Fitting a minibinder to the cysteine loop of a 4Fe-4S binding protein

How does a helical binder grip a surface with few large side chains to hold? This site, on a 4Fe-4S binding protein from a Candidatus Aenigmatarchaeota archaeon, centres on a loop rich in glycine and cysteine, where polar backbone lies beside small nonpolar patches. Covering such a surface means displacing water without stranding groups that need hydrogen bonds. All structures and binding effects described here are computed, and none has been measured.

Target sequence: MPPIIVQEKCIGCGACVAVCPYQALEMDEDNIAELVIDKCKDDWSCVPVCPTEAVLKPPADFKVTKRVYTEKEIEQMGLIVKGTNAFWKEKKE

Starting binder: SPNRRRGKRVMERIRGNYVRSIKEGASKSDMDINIRHMRLLHDFLRGKEIDEEEVRELKREAKNVSDRELREILEDIIDVVENQ

Structure prediction before any mutation:
């Protein structure tokens, strides 16, 4: 399961890009990390290296469909962020 | 602003330094001050309002960085932010 990248928390450090063995992340023109979804192989090296906790582990049944998310989008999807993890606000069923 | 292009070049420099610091195990103190300056520059480049008191604090802290390359980058960040 690919990571959730939180736009508002990213400061453009590039650590996640540098550590990914599959080149599944890139810096965009606004200095924000973006996921290259097709390249991600669920390595998770990008999560612990982020100094601002902008790269999150989603719940196991979450499908990452965007290169980067806003905090508003994360809230609207029913997720709660705790550290580097995202959890469902309510049980899915 | 006239400093945005310079700011983008300085962002590339501090990013490179930060990634190298992770690889080489730089001091925790230098890594922490790198992050704080990088956040300041990031906020500046995105047009956010800058807290002048924070700039003064970071300017003082940059002078105390032991690594010369990092210190020079941090001083350039402060110059970019102060001289719009």
């Amino acid at each position: 399961m690919p990571p959730i990248i939180v736009q508002e928390k990213c400061i453009g450090c590039g650590a996640c890009v540098a550590v990914c063995p599959y080149q599944a992340l890139e810096m965009d023109e606004d200095n924000i990390a973006e996921l290259v979804i097709d390249k991600c192989k669920d390595d998770w090296s990008c999560v612990p290296v982020c100094p601002t906790e902008a790269v999150l582990k989603p719940p196991a049944d979450f499908k990452v469909t965007k290169r980067v998310y806003t905090e508003k989008e994360i809230e609207q999807m029913g997720l709660i962020v705790k550290g580097t993890n995202a959890f469902w606000k309510e049980k899915k069923e | 602003s006239p400093n945005r292009r310079r700011g983008k070049r300085v962002m590339e420099r501090i990013r490179g330094n930060y990634v190298r610091s992770i690889k080489e195990g730089a001091s925790k103190s230098d890594m922490d001050i790198n992050i704080r300056h990088m956040r300041l520059l990031h906020d500046f480049l995105r047009g956010k309002e800058i807290d002048e008191e924070e700039v003064r604090e970071l300017k003082r802290e940059a002078k105390n960085v032991s690594d010369r390359e990092l210190r020079e980058i941090l001083e350039d960040i402060i110059d970019v932010v102060e001289n719009q």

Initially, the binder's first helix lays M11, R15, Y18 and V19 along target G12 to A15, A18, N31 and P51. Its second helix brings I35, M38, R39 and H42 to target C10, I11, C13, N31 and P51. Each variant is compared with the working design, the best so far. Swaps are always in the binder, and target residues are marked as such.

Problem. What happens when the starting binder takes M11W, E12D, H42N and E54V?

Solution. The combination is expected to hurt binding, and no reliable pose emerges. M11 lay against target N31, while H42 hydrogen-bonded to it and to the backbone of target C10. Tryptophan may be too bulky or asparagine too short. Positions 12 and 54 had no lasting contact.

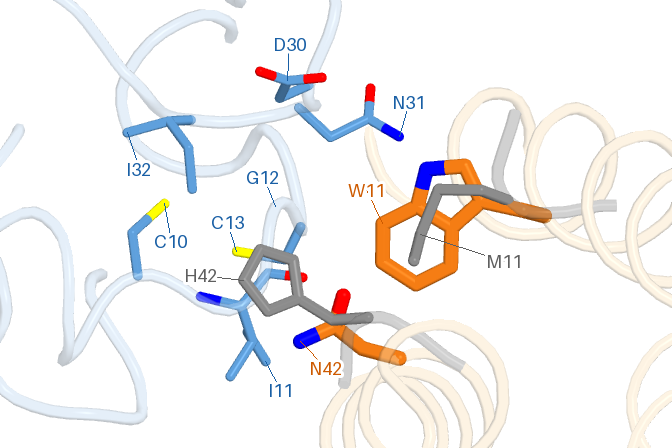
H42N and M11W near target C10, I11 and N31, with old side chains gray, new ones orange and target residues blue. Each close-up shows one of several predicted models, with close polar atoms joined by dashes; the discussion ignores those that don't recur across predictions.

Problem. How do R15M, V19I, M38Y and R46L fare together?

Solution. They are predicted to impair binding, leaving the placement uncertain. Methionine cannot reproduce R15's hydrogen bonds to target N31 and the G12 backbone. Larger side chains might also crowd target A18 at position 19 and target C13 at position 38. R46 only grazed the target.

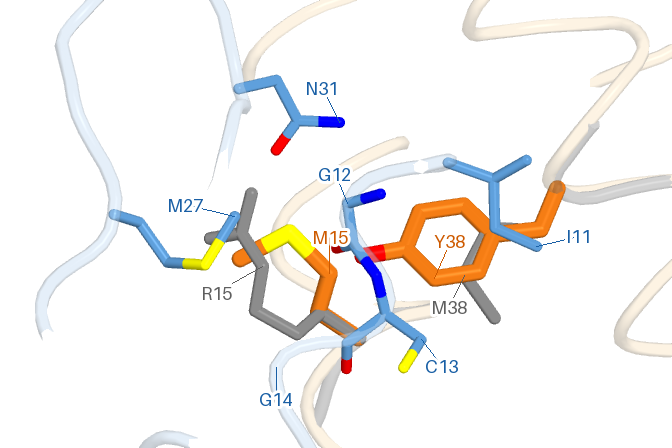
R15M and M38Y, overlaid on the earlier pose, near target G12, C13 and N31.

Problem. What follows from M11F in the first helix and I35V in the second?

Solution. The pair is predicted to stabilize the complex greatly and becomes the working design. F11 keeps methionine's contact with target N31 and also covers target G12, plausibly because a flat ring can lie close to glycine. The smaller V35 still meets target P51. V19 gains target G14 and I22 gains target A15, although R15 loses its bond to the target G12 backbone. Neither swap can be credited alone.

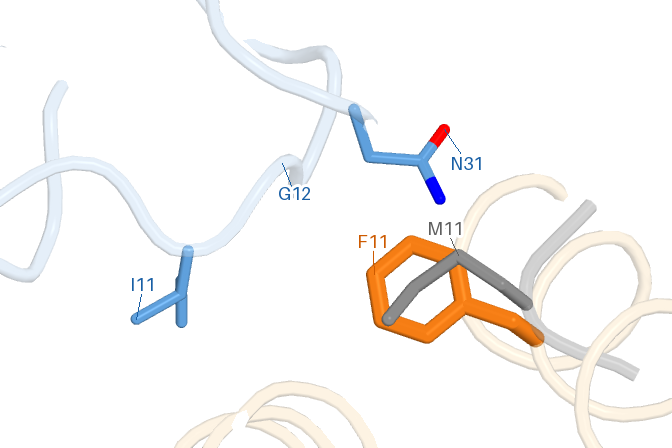
M11F beside target I11, G12 and N31.

Problem. What is the effect of I14M and R15Q, neighbours in the first helix?

Solution. They are expected to help binding, and both are carried forward. Q15 gives up arginine's packing on target C13 and G14, but keeps the hydrogen bond to target N31 and restores one to the target G12 backbone. Its neutral amide, both donor and acceptor, seems suited to this spot, while position 14 stays off the interface. Elsewhere, K23 reaches target A18 and K28 bonds to the backbone of target P48 and C50. I22 leaves target A15, and H42 releases the backbone of target C10 and I11.

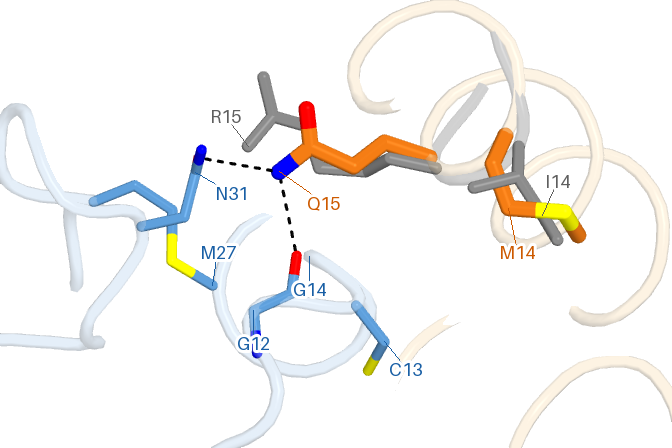
R15Q and I14M with target G12, C13, G14 and N31.

Problem. How does the working design respond to Q15F and R39S?

Solution. Binding is predicted to be severely impaired, with no dependable pose. Phenylalanine cannot make Q15's hydrogen bonds, and serine lacks the long stem that R39 rests on target I11. Either loss could matter.

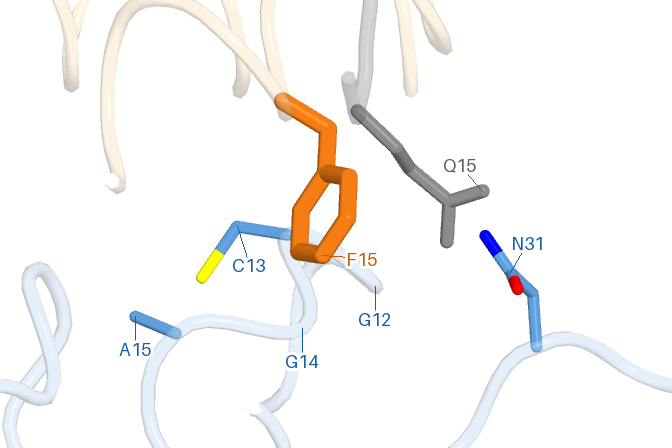
Q15F near target G12, C13 and N31.

Problem. What do R4Y and H42V do?

Solution. They are predicted to destabilize the complex sharply. H42 lay against target I11 and, in this design, bonded to the backbone of target D30 and N31. Short, nonpolar V42 merely brushes target I11, which V35 and R39 also leave, though Y18 gains target A15. Since position 4 stays out of contact, H42V is the likelier cause.

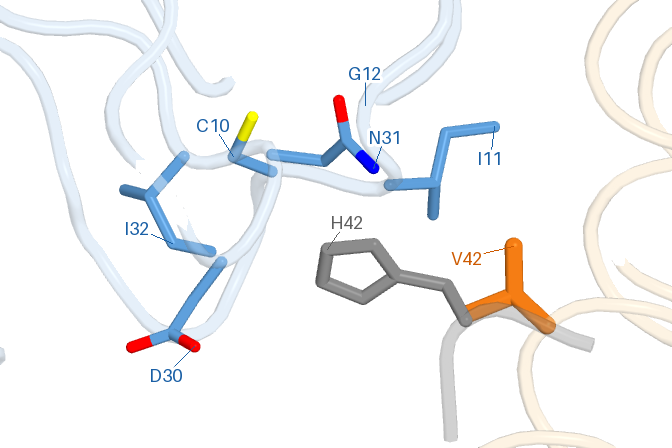
H42V near target I11, D30 and N31.

Problem. What comes of combining Q15N, I22S, K28M and R39Q?

Solution. The set is expected to hurt badly, and the binder finds no convincing position. Asparagine keeps the amide but is one carbon shorter, perhaps too short to bridge target G12 and N31. M28 cannot make lysine's backbone bonds, and the other swaps alter R39's contact with target I11 and I22's glancing one with target V49, so blame cannot be assigned.

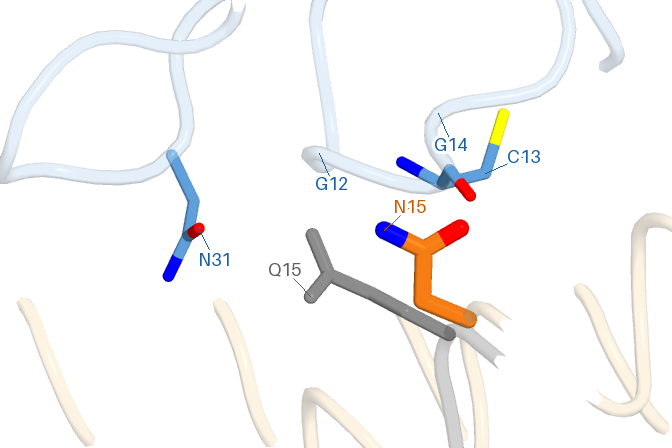
Q15N near target G12, G14 and N31.

Problem. How do Q15L and K28R compare with the working design?

Solution. They are predicted to impair binding greatly, and the pose is unresolved. Arginine could in principle still donate hydrogen bonds to target P48 and C50. Leucine is near glutamine in size but has no polar tip for target G12 and N31, making it the stronger suspect.

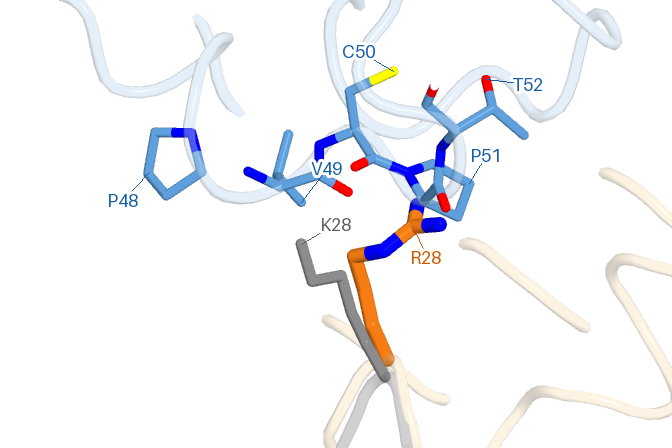
K28R, overlaid on the earlier pose, near target P48, V49 and C50.

Problem. What results from F11E and Q15Y, a helical turn apart?

Solution. A large destabilization is predicted, and the binder shifts. E11 loses the ring's contacts with target G12 and N31. Y15 lies over target I11, G12 and C13 and bonds to the I11 backbone, abandoning glutamine's hydrogen bonds. Y18 trades target C13 for A15 and the V49 backbone, and I22 settles on target V49, while K28 lets go. The new contacts apparently do not repay the old.

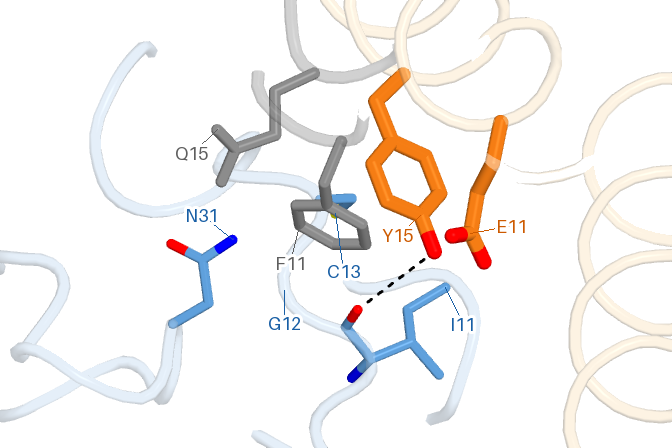
Q15Y and F11E with target I11, G12, C13 and N31.

Problem. What happens with V19A and R39H, one in each contacting helix?

Solution. These swaps are expected to hurt considerably. V19 covered target G14 and A18, whereas alanine only skims the latter. H39 still meets target I11, but V35 and M38 no longer do, and K28 loses target P48. Despite gains by Y18, I22 and H42, thinner nonpolar cover may explain the result.

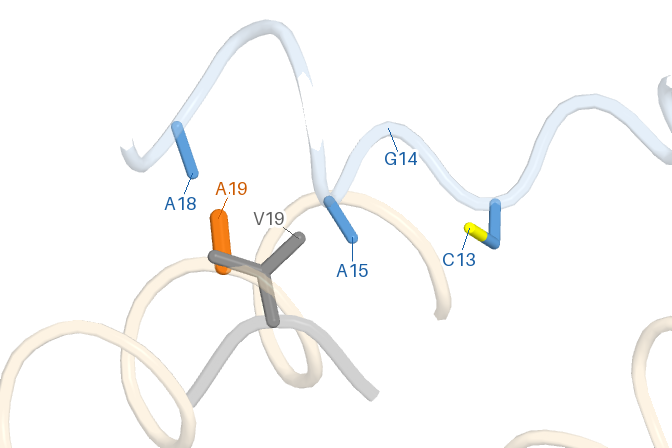
V19A near target G14, A15 and A18.

Problem. What is the outcome of Q15F with K23E?

Solution. The complex is predicted to be strongly destabilized, with no trustworthy pose. The ring removes Q15's hydrogen bonding even though R39 is intact this time. K23E also reverses a charge beside target A18 and may contribute.

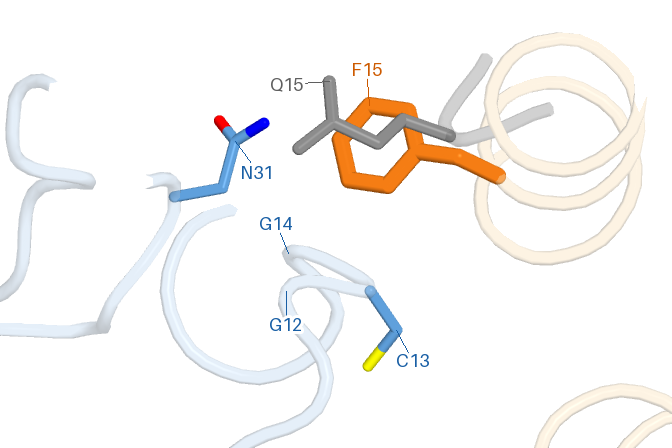
Q15F beside target G12, C13, G14 and N31.

Problem. How do F11M, M14Y, S29E and Q84N affect binding?

Solution. They are predicted to impair it heavily, and the placement becomes unclear. Only F11 had steady contacts, with target G12 and N31, so losing its ring is a natural suspect. Yet the starting binder held a pose with M11, so that alone is an incomplete explanation.

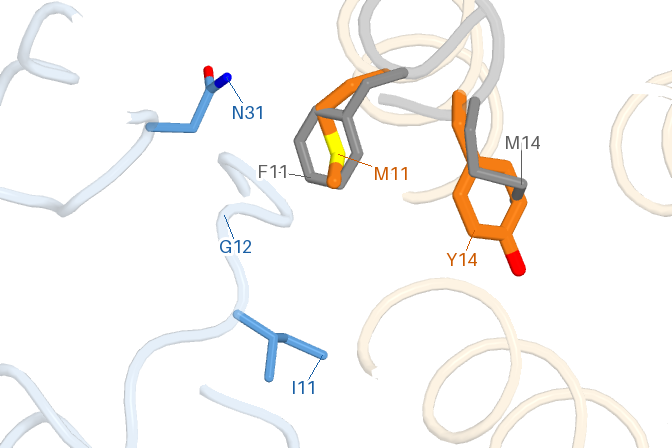
F11M and M14Y with target I11, G12 and N31.

Problem. What does Q15F do alongside K23V?

Solution. This pair is expected to hurt greatly, again without a settled pose. Valine shortens the side chain that reached target A18 but adds no negative charge. Similar outcomes with different partner swaps point toward Q15F and its lost hydrogen bonds.

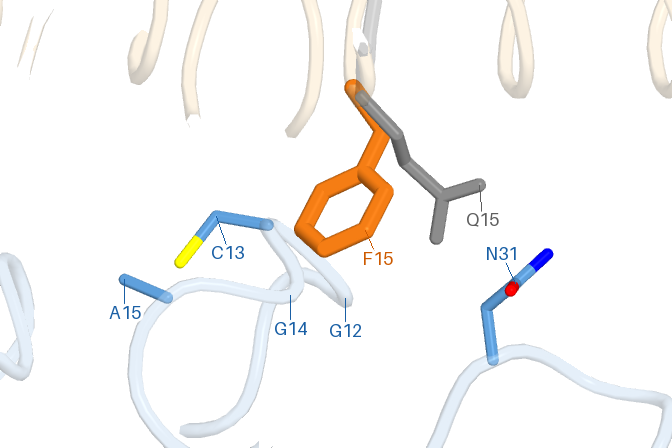
Q15F, overlaid on the earlier pose, near target G12, A15 and N31.

Problem. What follows from I22L, N34M, D43M and F44W?

Solution. They are predicted to improve binding, and all enter the working design. I22 only grazed target V49, whereas leucine, branching farther from the backbone, rests on target A15. The other swaps, in the second helix, make no lasting target contact, though they could act indirectly. K23's contact and K28's backbone bonds disappear, suggesting that neither is essential.

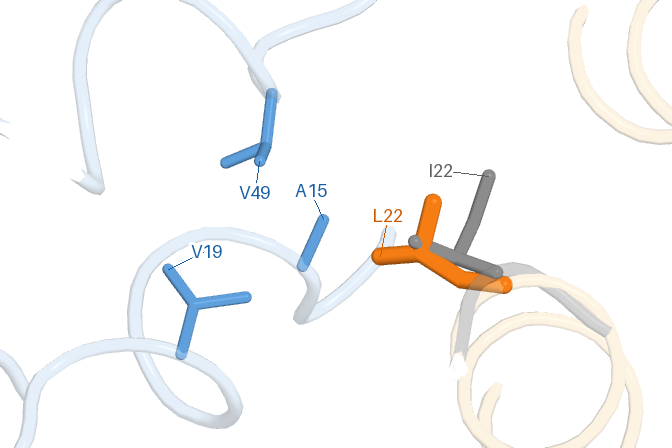
I22L near target A15, V19 and V49.

Problem. How does the design fare with F11R and H42R?

Solution. The arginines are expected to hurt binding. R11 touches target N31 but uncovers target G12. R42 meets target C10, I11 and I32 and bonds to the C10 backbone, giving up histidine's bonds to target D30 and N31. Q15 gains target G14, but flexible chains may fit this site less well than rings.

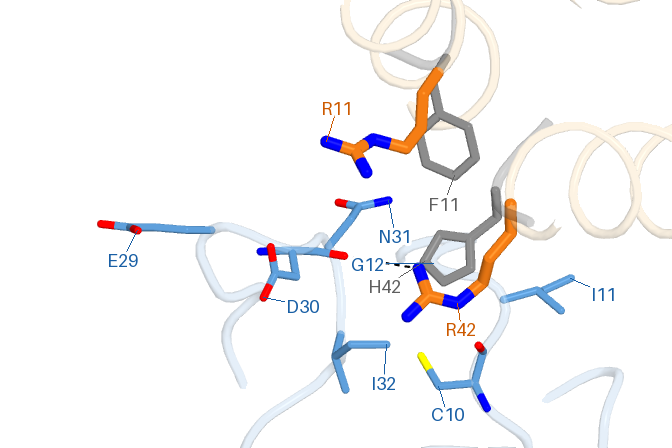
H42R and F11R with target C10, I11, G12, D30 and N31.

Problem. What is the effect of Q15G and V35W?

Solution. They are predicted to destabilize the complex severely, and no clear pose forms. Glycine removes the bridge between target G12 and N31 and may loosen the helix. Tryptophan may be too large for valine's place against target I11 and P51.

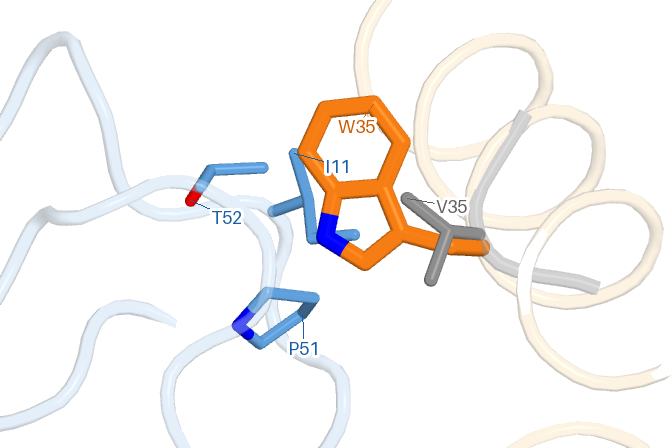
V35W, overlaid on the earlier pose, near target I11, P51 and T52.

Problem. What do S29E in the second helix and I50V in a loop change?

Solution. Predicted binding is essentially unchanged, and the working design stays as it is. Neither position holds the target before or after, which suggests that S29E contributed little when it accompanied F11M.

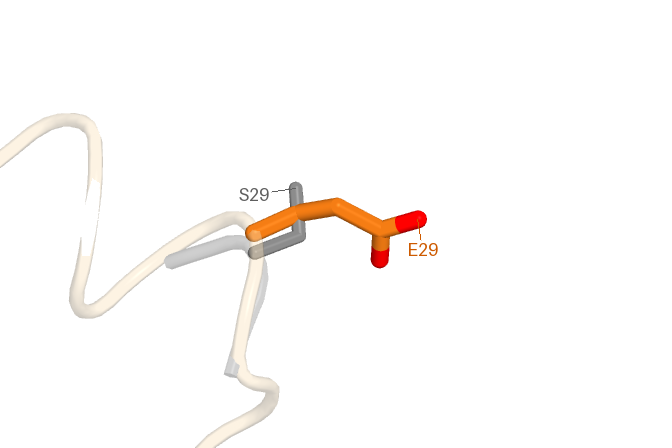
S29E, with no target residue close enough to be drawn.

Problem. What comes of F11Y, L22A, M38K and R39S?

Solution. Binding is predicted to be greatly impaired, with the pose left in doubt. Alanine and serine shorten the side chains covering target A15 and I11. Lysine brings charge where M38 met target I11 and C13, and tyrosine adds a hydroxyl near target G12 and N31. Their separate effects are unknown.

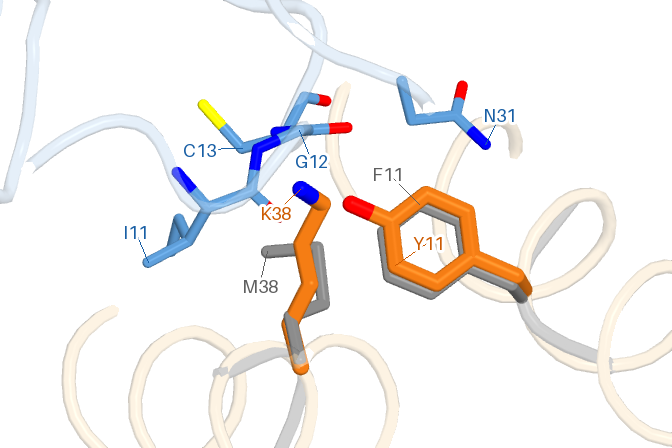
M38K and F11Y, overlaid on the earlier pose, near target I11, G12, C13 and N31.

The best design carries M11F, I14M, R15Q, I22L, N34M, I35V, D43M and F44W. It is predicted to bind far better than the start, with a confidently modelled interface.

Final binder: SPNRRRGKRVFERMQGNYVRSLKEGASKSDMDIMVRHMRLLHMWLRGKEIDEEEVRELKREAKNVSDRELREILEDIIDVVENQ

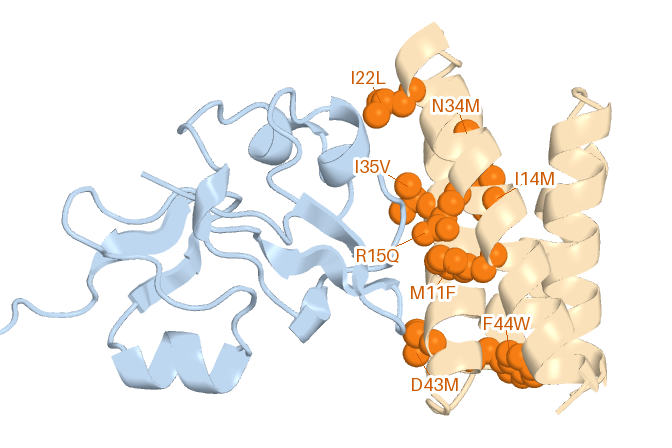
The final complex, with the target pale blue, the binder pale orange and side chains that differ from the start as orange spheres.

The predictions favor well-placed hydrogen bonds surrounded by close nonpolar cover. Binder position 15 prefers glutamine, linking target N31 to the G12 backbone, and position 42 prefers histidine, reaching the backbone of target D30 and N31. Around them, the favored residues are phenylalanine at 11 over target G12 and N31, tyrosine at 18 on target C13, valine at 19 on target G14 and A18, and leucine at 22 on target A15. Target I11 is covered by compact V35, which also meets target P51, by M38, which also meets target C13, and by the long side chain of R39.

The predictions disfavor nonpolar, aromatic or shortened side chains at 15, charge at 11 or 38, great bulk at 35, trimming at 19, 22 or 39, and replacing H42. Because swaps always came in groups, these preferences are inferences, best supported at position 15.